# Editing a minibinder against a bacterial diphosphokinase

The target was 2-amino-4-hydroxy-6-hydroxymethyldihydropteridine diphosphokinase from Bacillota.

Target sequence: MTAFLGLGSNLGDRKRWLEEALRKLAGLPSTQAVRTSSVYETEPWGGVPQPQYLNVVVEVRTGLSPEELLDGALAVERALGRVRAVRWGPRTIDVDLLWMDGQERSTDRLILPHPRLVERAFVLVPLAELEPDLIVHGRSVGAWLSRLPEDARDGEVRRVGGPMLPERAGPSGLDEPIHVEHEDGGPA

Starting minibinder sequence: MPEIEQDGNNLYIAIDANSLEEMNAVNDAFEELGVTDAAWMMTEDGDVLLFLTKDADESVIEGFEESEDFVYDEDIESEYDTEALRAKADQ

This is the structural model for those sequences.
Amino acid sequence: MTAFLGLGSNLGDRKRWLEEALRKLAGLPSTQAVRTSSVYETEPWGGVPQPQYLNVVVEVRTGLSPEELLDGALAVERALGRVRAVRWGPRTIDVDLLWMDGQERSTDRLILPHPRLVERAFVLVPLAELEPDLIVHGRSVGAWLSRLPEDARDGEVRRVGGPMLPERAGPSGLDEPIHVEHEDGGPA
Amino acid sequence: MPEIEQDGNNLYIAIDANSLEEMNAVNDAFEELGVTDAAWMMTEDGDVLLFLTKDADESVIEGFEESEDFVYDEDIESEYDTEALRAKADQ
Repeated sequence: MTAFLGLGSNLGDRKRWLEEALRKLAGLPSTQAVRTSSVYETEPWGGVPQPQYLNVVVEVRTGLSPEELLDGALAVERALGRVRAVRWGPRTIDVDLLWMDGQERSTDRLILPHPRLVERAFVLVPLAELEPDLIVHGRSVGAWLSRLPEDARDGEVRRVGGPMLPERAGPSGLDEPIHVEHEDGGPA
Repeated sequence: MPEIEQDGNNLYIAIDANSLEEMNAVNDAFEELGVTDAAWMMTEDGDVLLFLTKDADESVIEGFEESEDFVYDEDIESEYDTEALRAKADQ
């Protein structure tokens, strides 16, 4: 079953947190990370001074249910640093379940596809890189992206790095393809 | 190292947002001392997390002062926007 997850970080070494989250997602039961988008940087919204987000979309192949994959995503968020003693404490990474093939949910726990993905350039831009023809809420991701204001698409979301998984040139490494800070997203 | 500053019964804590060790130290101290409602914010560059425990009990203050995991620093209020943090804590 194909699923897409959004990763975001605006705290500390943002690229490191994305890489660690990807590694942990790939280690979930019955789950394989297949591709990631390029890494994108989102400019602050509304003029409030805040660190910019780095965002990436991850494609996984999984045997988990939507609820199990959500539990995995939440476990990744907890493992990568959160002040759990304090209600609503800070976290280094956001992991959002965006879409799963053939799956819909509308419960208090999970709404799938993600209810606001079609409104967010920082989701649509990286998702369109991977699957521009994916149908969400009756339209392709590419069509949703073209509906966004031009300023939001070109000026608020900027590509700052390549995909975070090795290119699909065939297996050459064995076990930990992401062992250092990759700036270009893959080996030759 | 996590840094602390006391202003009356208010305790400010600053940690390196890149350090899981420091984040765990704050979490462990909050759990041990029974702190569950601290306010927090990040700096504009995202490199520092700030926490505020308002009206902290004497035992909480002493717990942080005696900890080997924290360093006392009188400059947190002058270096960071703690007025914004206090305003967040009041909501």

All structures and binding changes described here were predicted by computation, and none was confirmed by measurement.

1. Ala38 to Val, in a binder loop, was computed to be strongly unfavorable. The alanine had only grazed the target's Val86. With valine, the complex could not be modelled reliably, so no new contacts could be read. A branched side chain may need more room than this spot offers. The starting design remained the current lead.

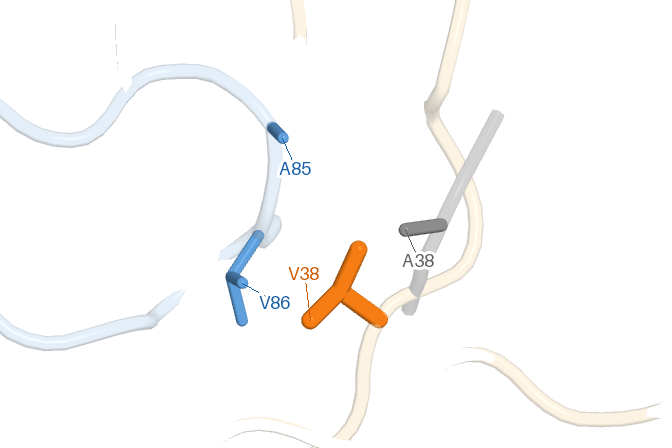
Ala38 to Val beside target Ala85 and Val86, with the old side chain in gray, the new one in orange and target residues in blue. In every panel, a dashed line is a polar contact in that particular model; the text follows the consensus of the predictions, so the two can differ.

2. With Leu20 to Met, in the binder's first helix, predicted affinity fell sharply. Leucine had rested against the target's Trp17 and Leu80, both in helices. Methionine is also hydrophobic, but it is longer and more flexible and may have fitted poorly there. Its placement was too uncertain to tell, and the edit was dropped.

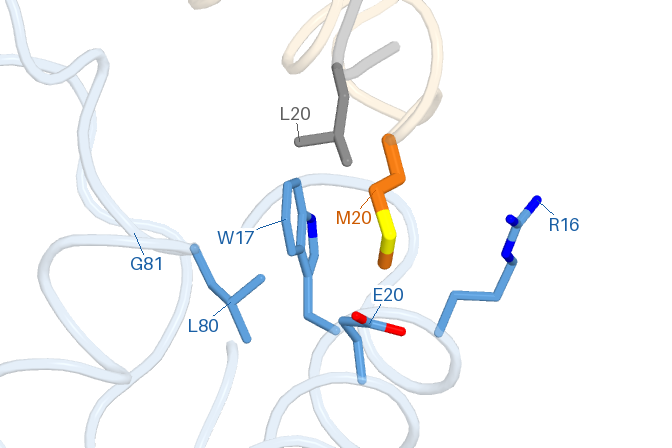
Leu20 to Met, shown with target residues including Trp17, Leu80 and Gly81.

3. The loop edit Thr36 to Met made the modelled interface deteriorate, and it was not kept. The binder's threonine had lain at the fringe, just brushing target Ala85, Val86 and Arg87. The variant gave no dependable binding arrangement, and those faint original contacts do not explain the loss.

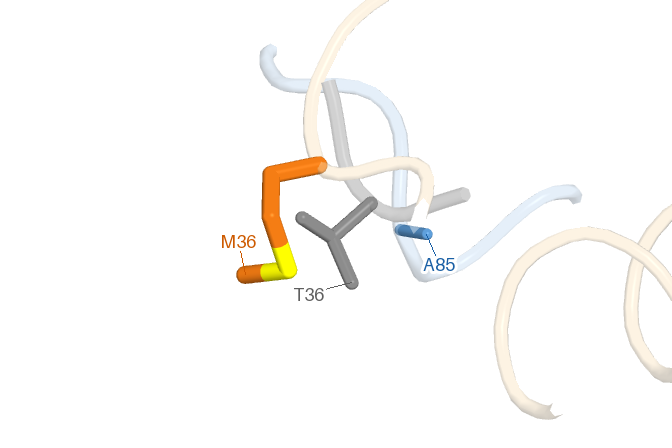
Thr36 to Met near target Ala85.

4. Phe51 to Ile, on the binder's fourth strand, was computed to be unfavorable and was set aside. The phenyl ring had contacted both Val83 and Pro90 of a long target loop. Isoleucine keeps the hydrophobic character but lacks the ring's reach and flat face. That may have mattered, although the new complex was too uncertain to inspect.

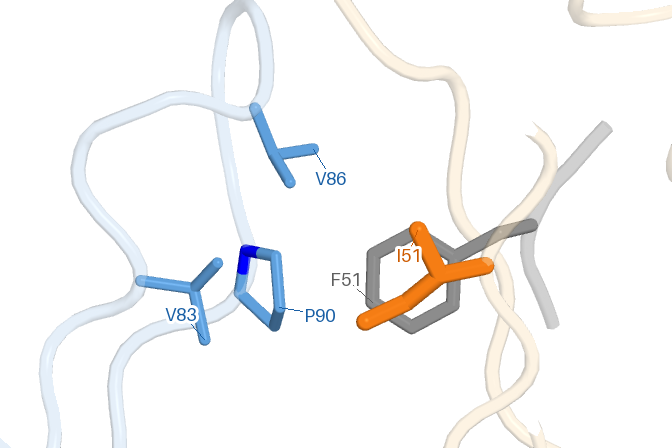
Phe51 to Ile among target Val83, Val86 and Pro90.

5. Trp40 to Arg, on the binder's third strand, lowered predicted affinity greatly. Tryptophan had hydrogen-bonded to the backbone of target Trp88 while lying against Gly89 and Pro90. Arginine can donate hydrogen bonds too, but a flexible, charged chain is probably a poor substitute for a broad, rigid ring. No trustworthy pose emerged, and tryptophan stayed.

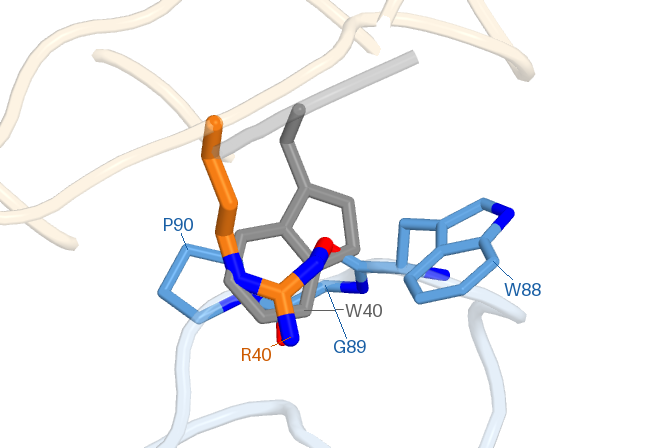
Trp40 to Arg beside target Trp88, Gly89 and Pro90.

6. After Glu44 to Tyr, in a binder loop, the modelled interface deteriorated. Glutamate had made only glancing contact with target Pro51. Aromatic rings often stack well on proline, but this design could not be positioned with confidence, leaving the cause of the decline unclear. The starting design was still the current lead.

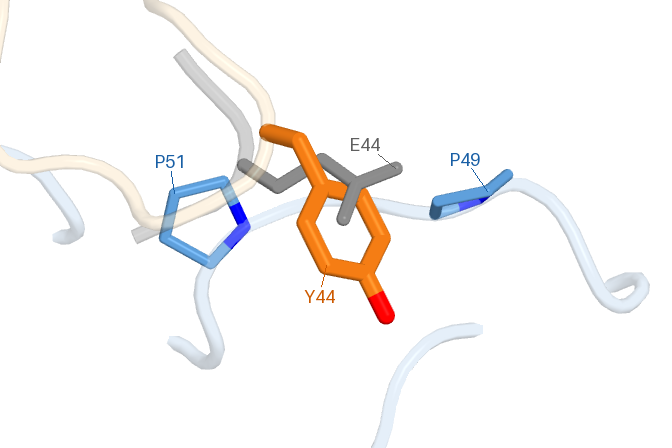
Glu44 to Tyr, laid onto the earlier design's pose, near target Pro49 and Pro51.

7. Met42 to Ala, on the binder's third strand, raised predicted affinity. Methionine had pressed against target Pro51, whereas alanine only lightly touched Pro51 and Leu11. Added contact therefore does not readily explain the gain. Removing a long, flexible side chain may have let the surrounding surfaces settle together more easily. This design became the current lead.

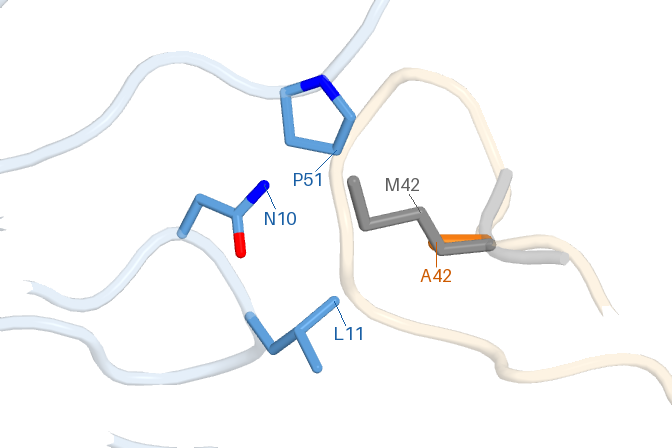
Met42 to Ala with target Asn10, Leu11 and Pro51.

8. Asn18 to Tyr, in a binder loop, was computed to be highly unfavorable and was discarded. Asparagine had sat against target Gly12 and hydrogen-bonded to the backbone of Asp13, while its own backbone bonded to target Arg16. Tyrosine touched Gly12 and Asp13 but made neither bond. The backbone bond between binder Gly46 and target Gly12 also disappeared. The ring probably disturbed a close polar fit that suited a small amide.

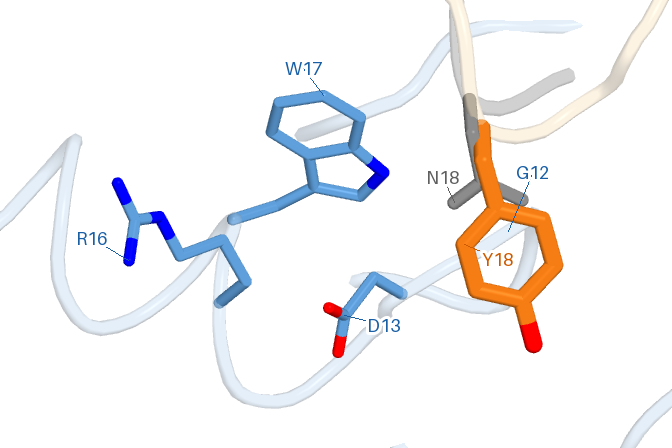
Asn18 to Tyr beside target Gly12, Asp13, Arg16 and Trp17.

9. With Asp47 to Gln, in a binder loop, the modelled interface improved. Aspartate had scarcely reached target Gly12, but glutamine lay against it and hydrogen-bonded to its backbone. The longer, neutral side chain can donate a hydrogen bond, and it may also avoid repulsion from target Asp13. Elsewhere, binder Met23 gained contact with target Arg82, and binder Leu20 lost contact with target Trp17. The edit joined Ala42 in the current lead.

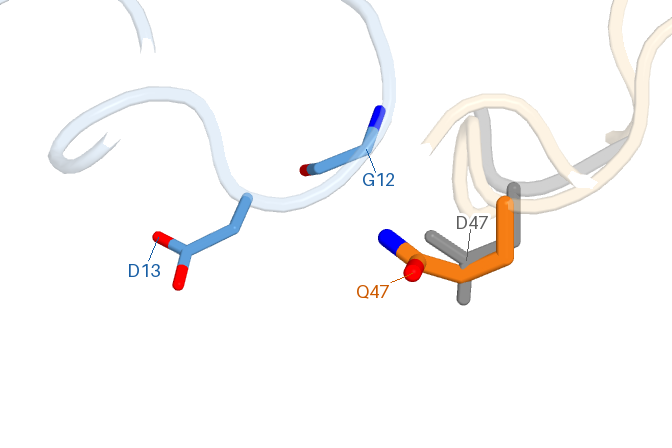
Asp47 to Gln next to target Gly12 and Asp13.

10. Predicted affinity fell steeply with the loop edit Ala38 to Phe, which was not kept. Where alanine had skimmed target Val86, the ring made fuller contact with Ala85 and Val86. However, binder Asn27 lost its bond to the target's Ala85 backbone, binder Phe30 shifted from target Val83 to Ala85, and binder Met23 left target Arg82. Together with the valine result, this suggests that bulk at position 38 disrupts the fit of the neighboring helix.

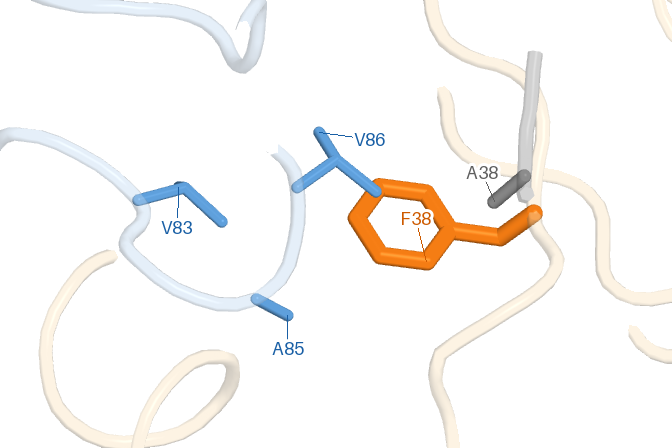
Ala38 to Phe with target Val83, Ala85 and Val86.

11. Phe51 to Ile, now made in the current lead, caused the modelled interface to deteriorate markedly. Isoleucine kept the contact with target Val83 but no longer reached Pro90. Contacts along the binder's helix also rearranged: Asn27 traded its bond to the target's Ala85 backbone for one to Arg82, and binder Glu31 lost touch with Ala85. The ring seems to be needed to span both sides of the target loop, so phenylalanine stayed.

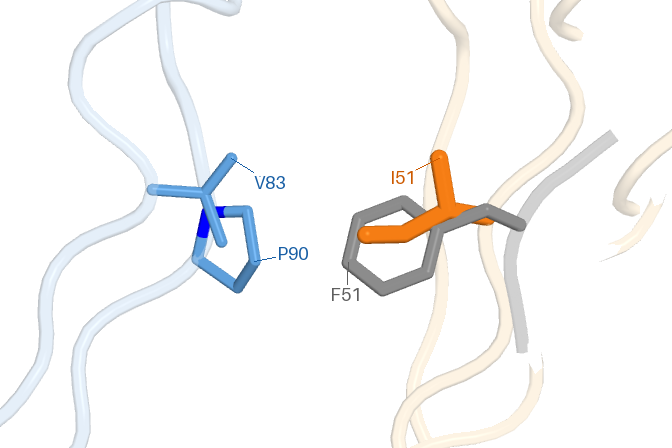
Phe51 to Ile beside target Val83 and Pro90.

12. Ala17 to Leu, in a binder loop, was computed to be very unfavorable and went no further. Alanine had lightly touched target Leu11, Gly12, Trp17 and Thr92, while leucine settled against Leu11 alone. Binder Leu20 regained target Trp17, but binder Asn27 and Glu31 lost their interactions with target Ala85. Binder Ala42, which in the current lead rested on target Pro51, lost that contact. The larger side chain may have wedged the partners out of alignment.

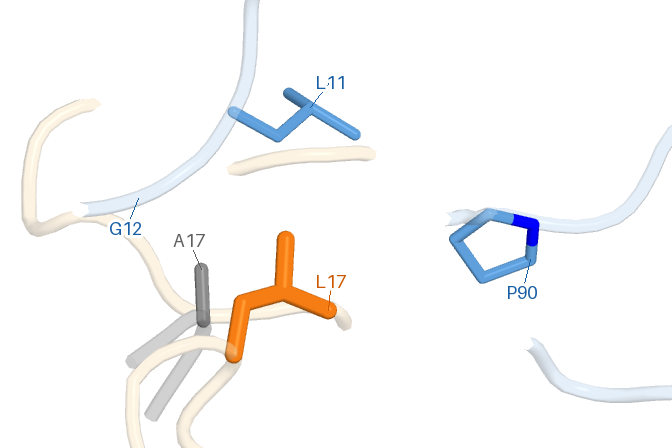
Ala17 to Leu near target Leu11, Gly12 and Pro90.

13. When the helix edit Leu20 to Met was made in the current lead, predicted affinity dropped substantially. Leucine had contacted target Leu80, and methionine reached both Leu80 and Trp17. Binder Met23 also gained target Thr92, but farther along the helix Phe30 lost target Val83 and Glu31 lost target Ala85. Extra reach at one end of the helix may have unseated the other. The edit was not retained.

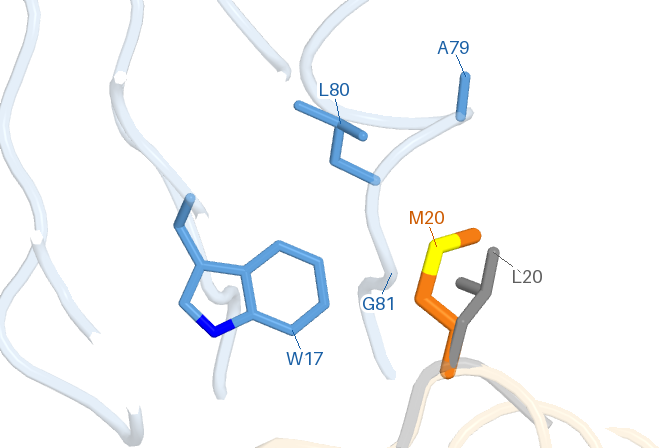
Leu20 to Met among target Trp17, Ala79, Leu80 and Gly81.

14. Asn27 to Asp, in the binder's first helix, was computed to be unfavorable and was dropped. Asparagine had touched target Val83 and hydrogen-bonded to the backbones of Arg84 and Ala85. Aspartate kept the Val83 contact and the Arg84 bond and added a salt bridge to Arg84, but the Ala85 bond was gone. Binder Met23 also lost target Val83, among other shifts. An exposed salt bridge probably could not make up for an amide that both donates and accepts hydrogen bonds.

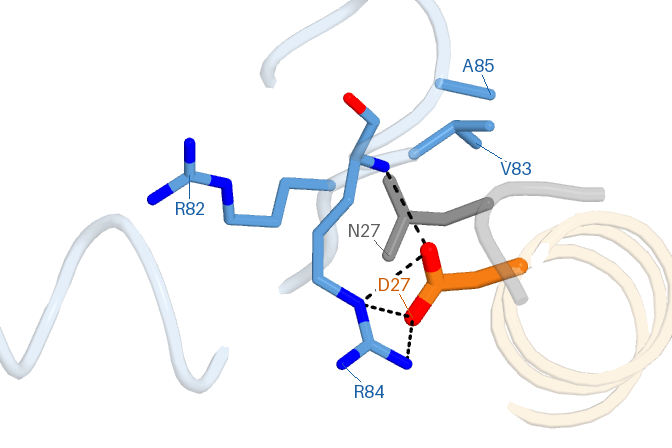
Asn27 to Asp along target Arg82, Val83, Arg84 and Ala85.

15. Leu20 to Ala, in the same helix, made predicted affinity rise. Alanine kept leucine's contact with target Leu80. Binder Asn24 gained hydrogen bonds to the backbones of target Arg78 and Arg82, and binder Met23 reached target Arg91, although binder Ala42 lost target Pro51. A short side chain plausibly let the helix sit closer, which also fits the results with the longer methionine. The edit was carried into the current lead.

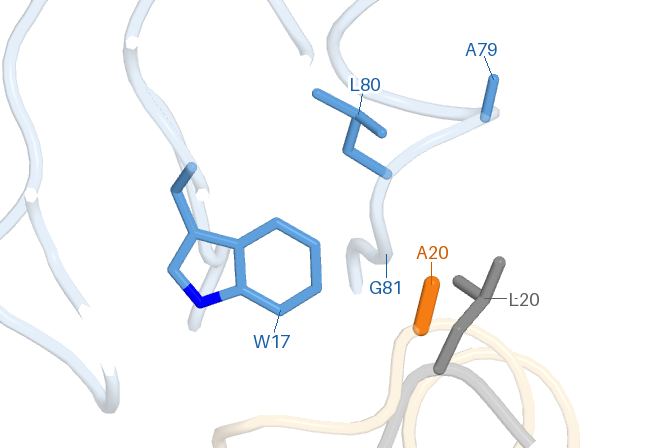
Leu20 to Ala with target Trp17, Ala79, Leu80 and Gly81.

16. Gln47 to Asp restored the binder's original loop residue, and the modelled interface deteriorated severely. Glutamine had touched target Gly12 and bonded to its backbone, whereas aspartate made no lasting contact with the target. The reversal supported the inference that a longer, neutral amide suits this position, and glutamine was retained.

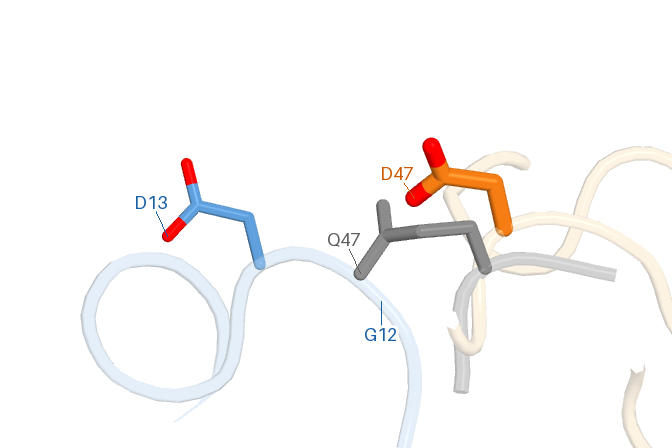
Gln47 to Asp beside target Gly12 and Asp13.

17. Glu31 to Phe, in the binder's first helix, was computed to be strongly unfavorable. Glutamate had rested against target Ala85. No reliable complex was obtained with phenylalanine, so the cause is uncertain, though a rigid ring may have crowded the target loop. The current lead was unchanged.

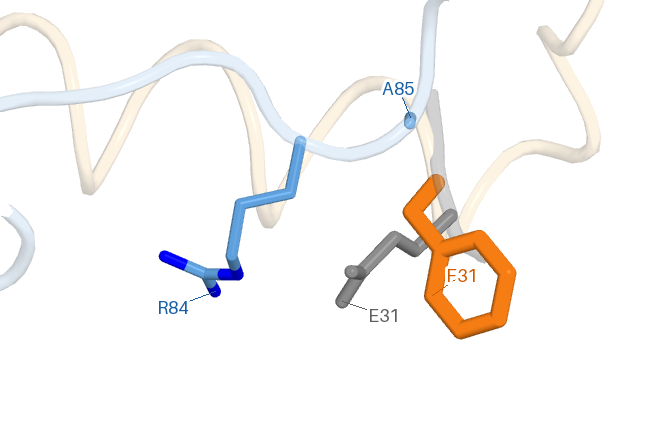
Glu31 to Phe, laid onto the earlier design's pose, near target Arg84 and Ala85.

The best design overall was design 15, which combined Met42 to Ala, Asp47 to Gln and Leu20 to Ala. Its interface was modelled with confidence, and its predicted affinity was far above that of the starting design.

Final minibinder sequence: MPEIEQDGNNLYIAIDANSAEEMNAVNDAFEELGVTDAAWMATEDGQVLLFLTKDADESVIEGFEESEDFVYDEDIESEYDTEALRAKADQ

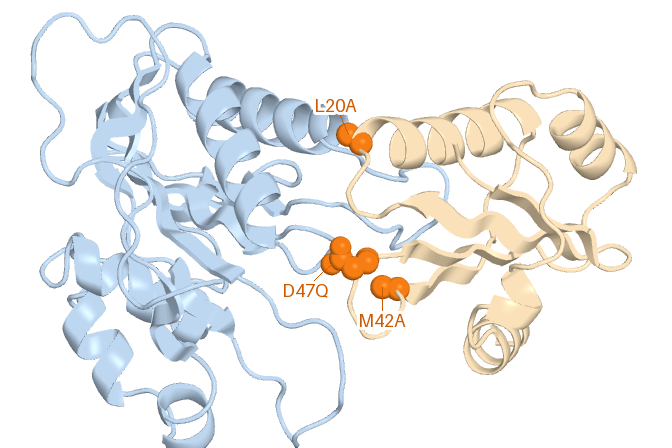
The whole final complex, with the target in pale blue, the binder in pale orange and the side chains that differ from the start as orange spheres.

For this target, the predictions favor a binder that fits closely against two loops and hydrogen-bonds to their backbones. At the target loop from Gly81 to Thr92, they favor aromatic binder residues: Trp40 against Gly89 and Pro90, and Phe51 spanning Val83 and Pro90. Binder Met23, Val26, Phe30 and Leu49 supplied further hydrophobic contact, though they were never varied. Neutral amides suit the polar positions, with binder Asn27 bonding to target Arg84 and Ala85, and the unvaried Asn24 to Arg78 and Arg82. At the target's Gly12 and Asp13 loop, the predictions likewise favor binder Asn18 and Gln47, supported by the backbone of binder Gly46.

Around these anchors, the predictions favor alanine at binder positions 17, 20, 38 and 42. They argue against added bulk at those sites, aspartate at 27 or 47, aromatic rings at 18, 31 or 44, methionine at 36, and replacing the ring at 40 with arginine or at 51 with isoleucine. A new local contact was often computed to be unfavorable when it came with the loss of established ones, especially around target Val83 and Ala85.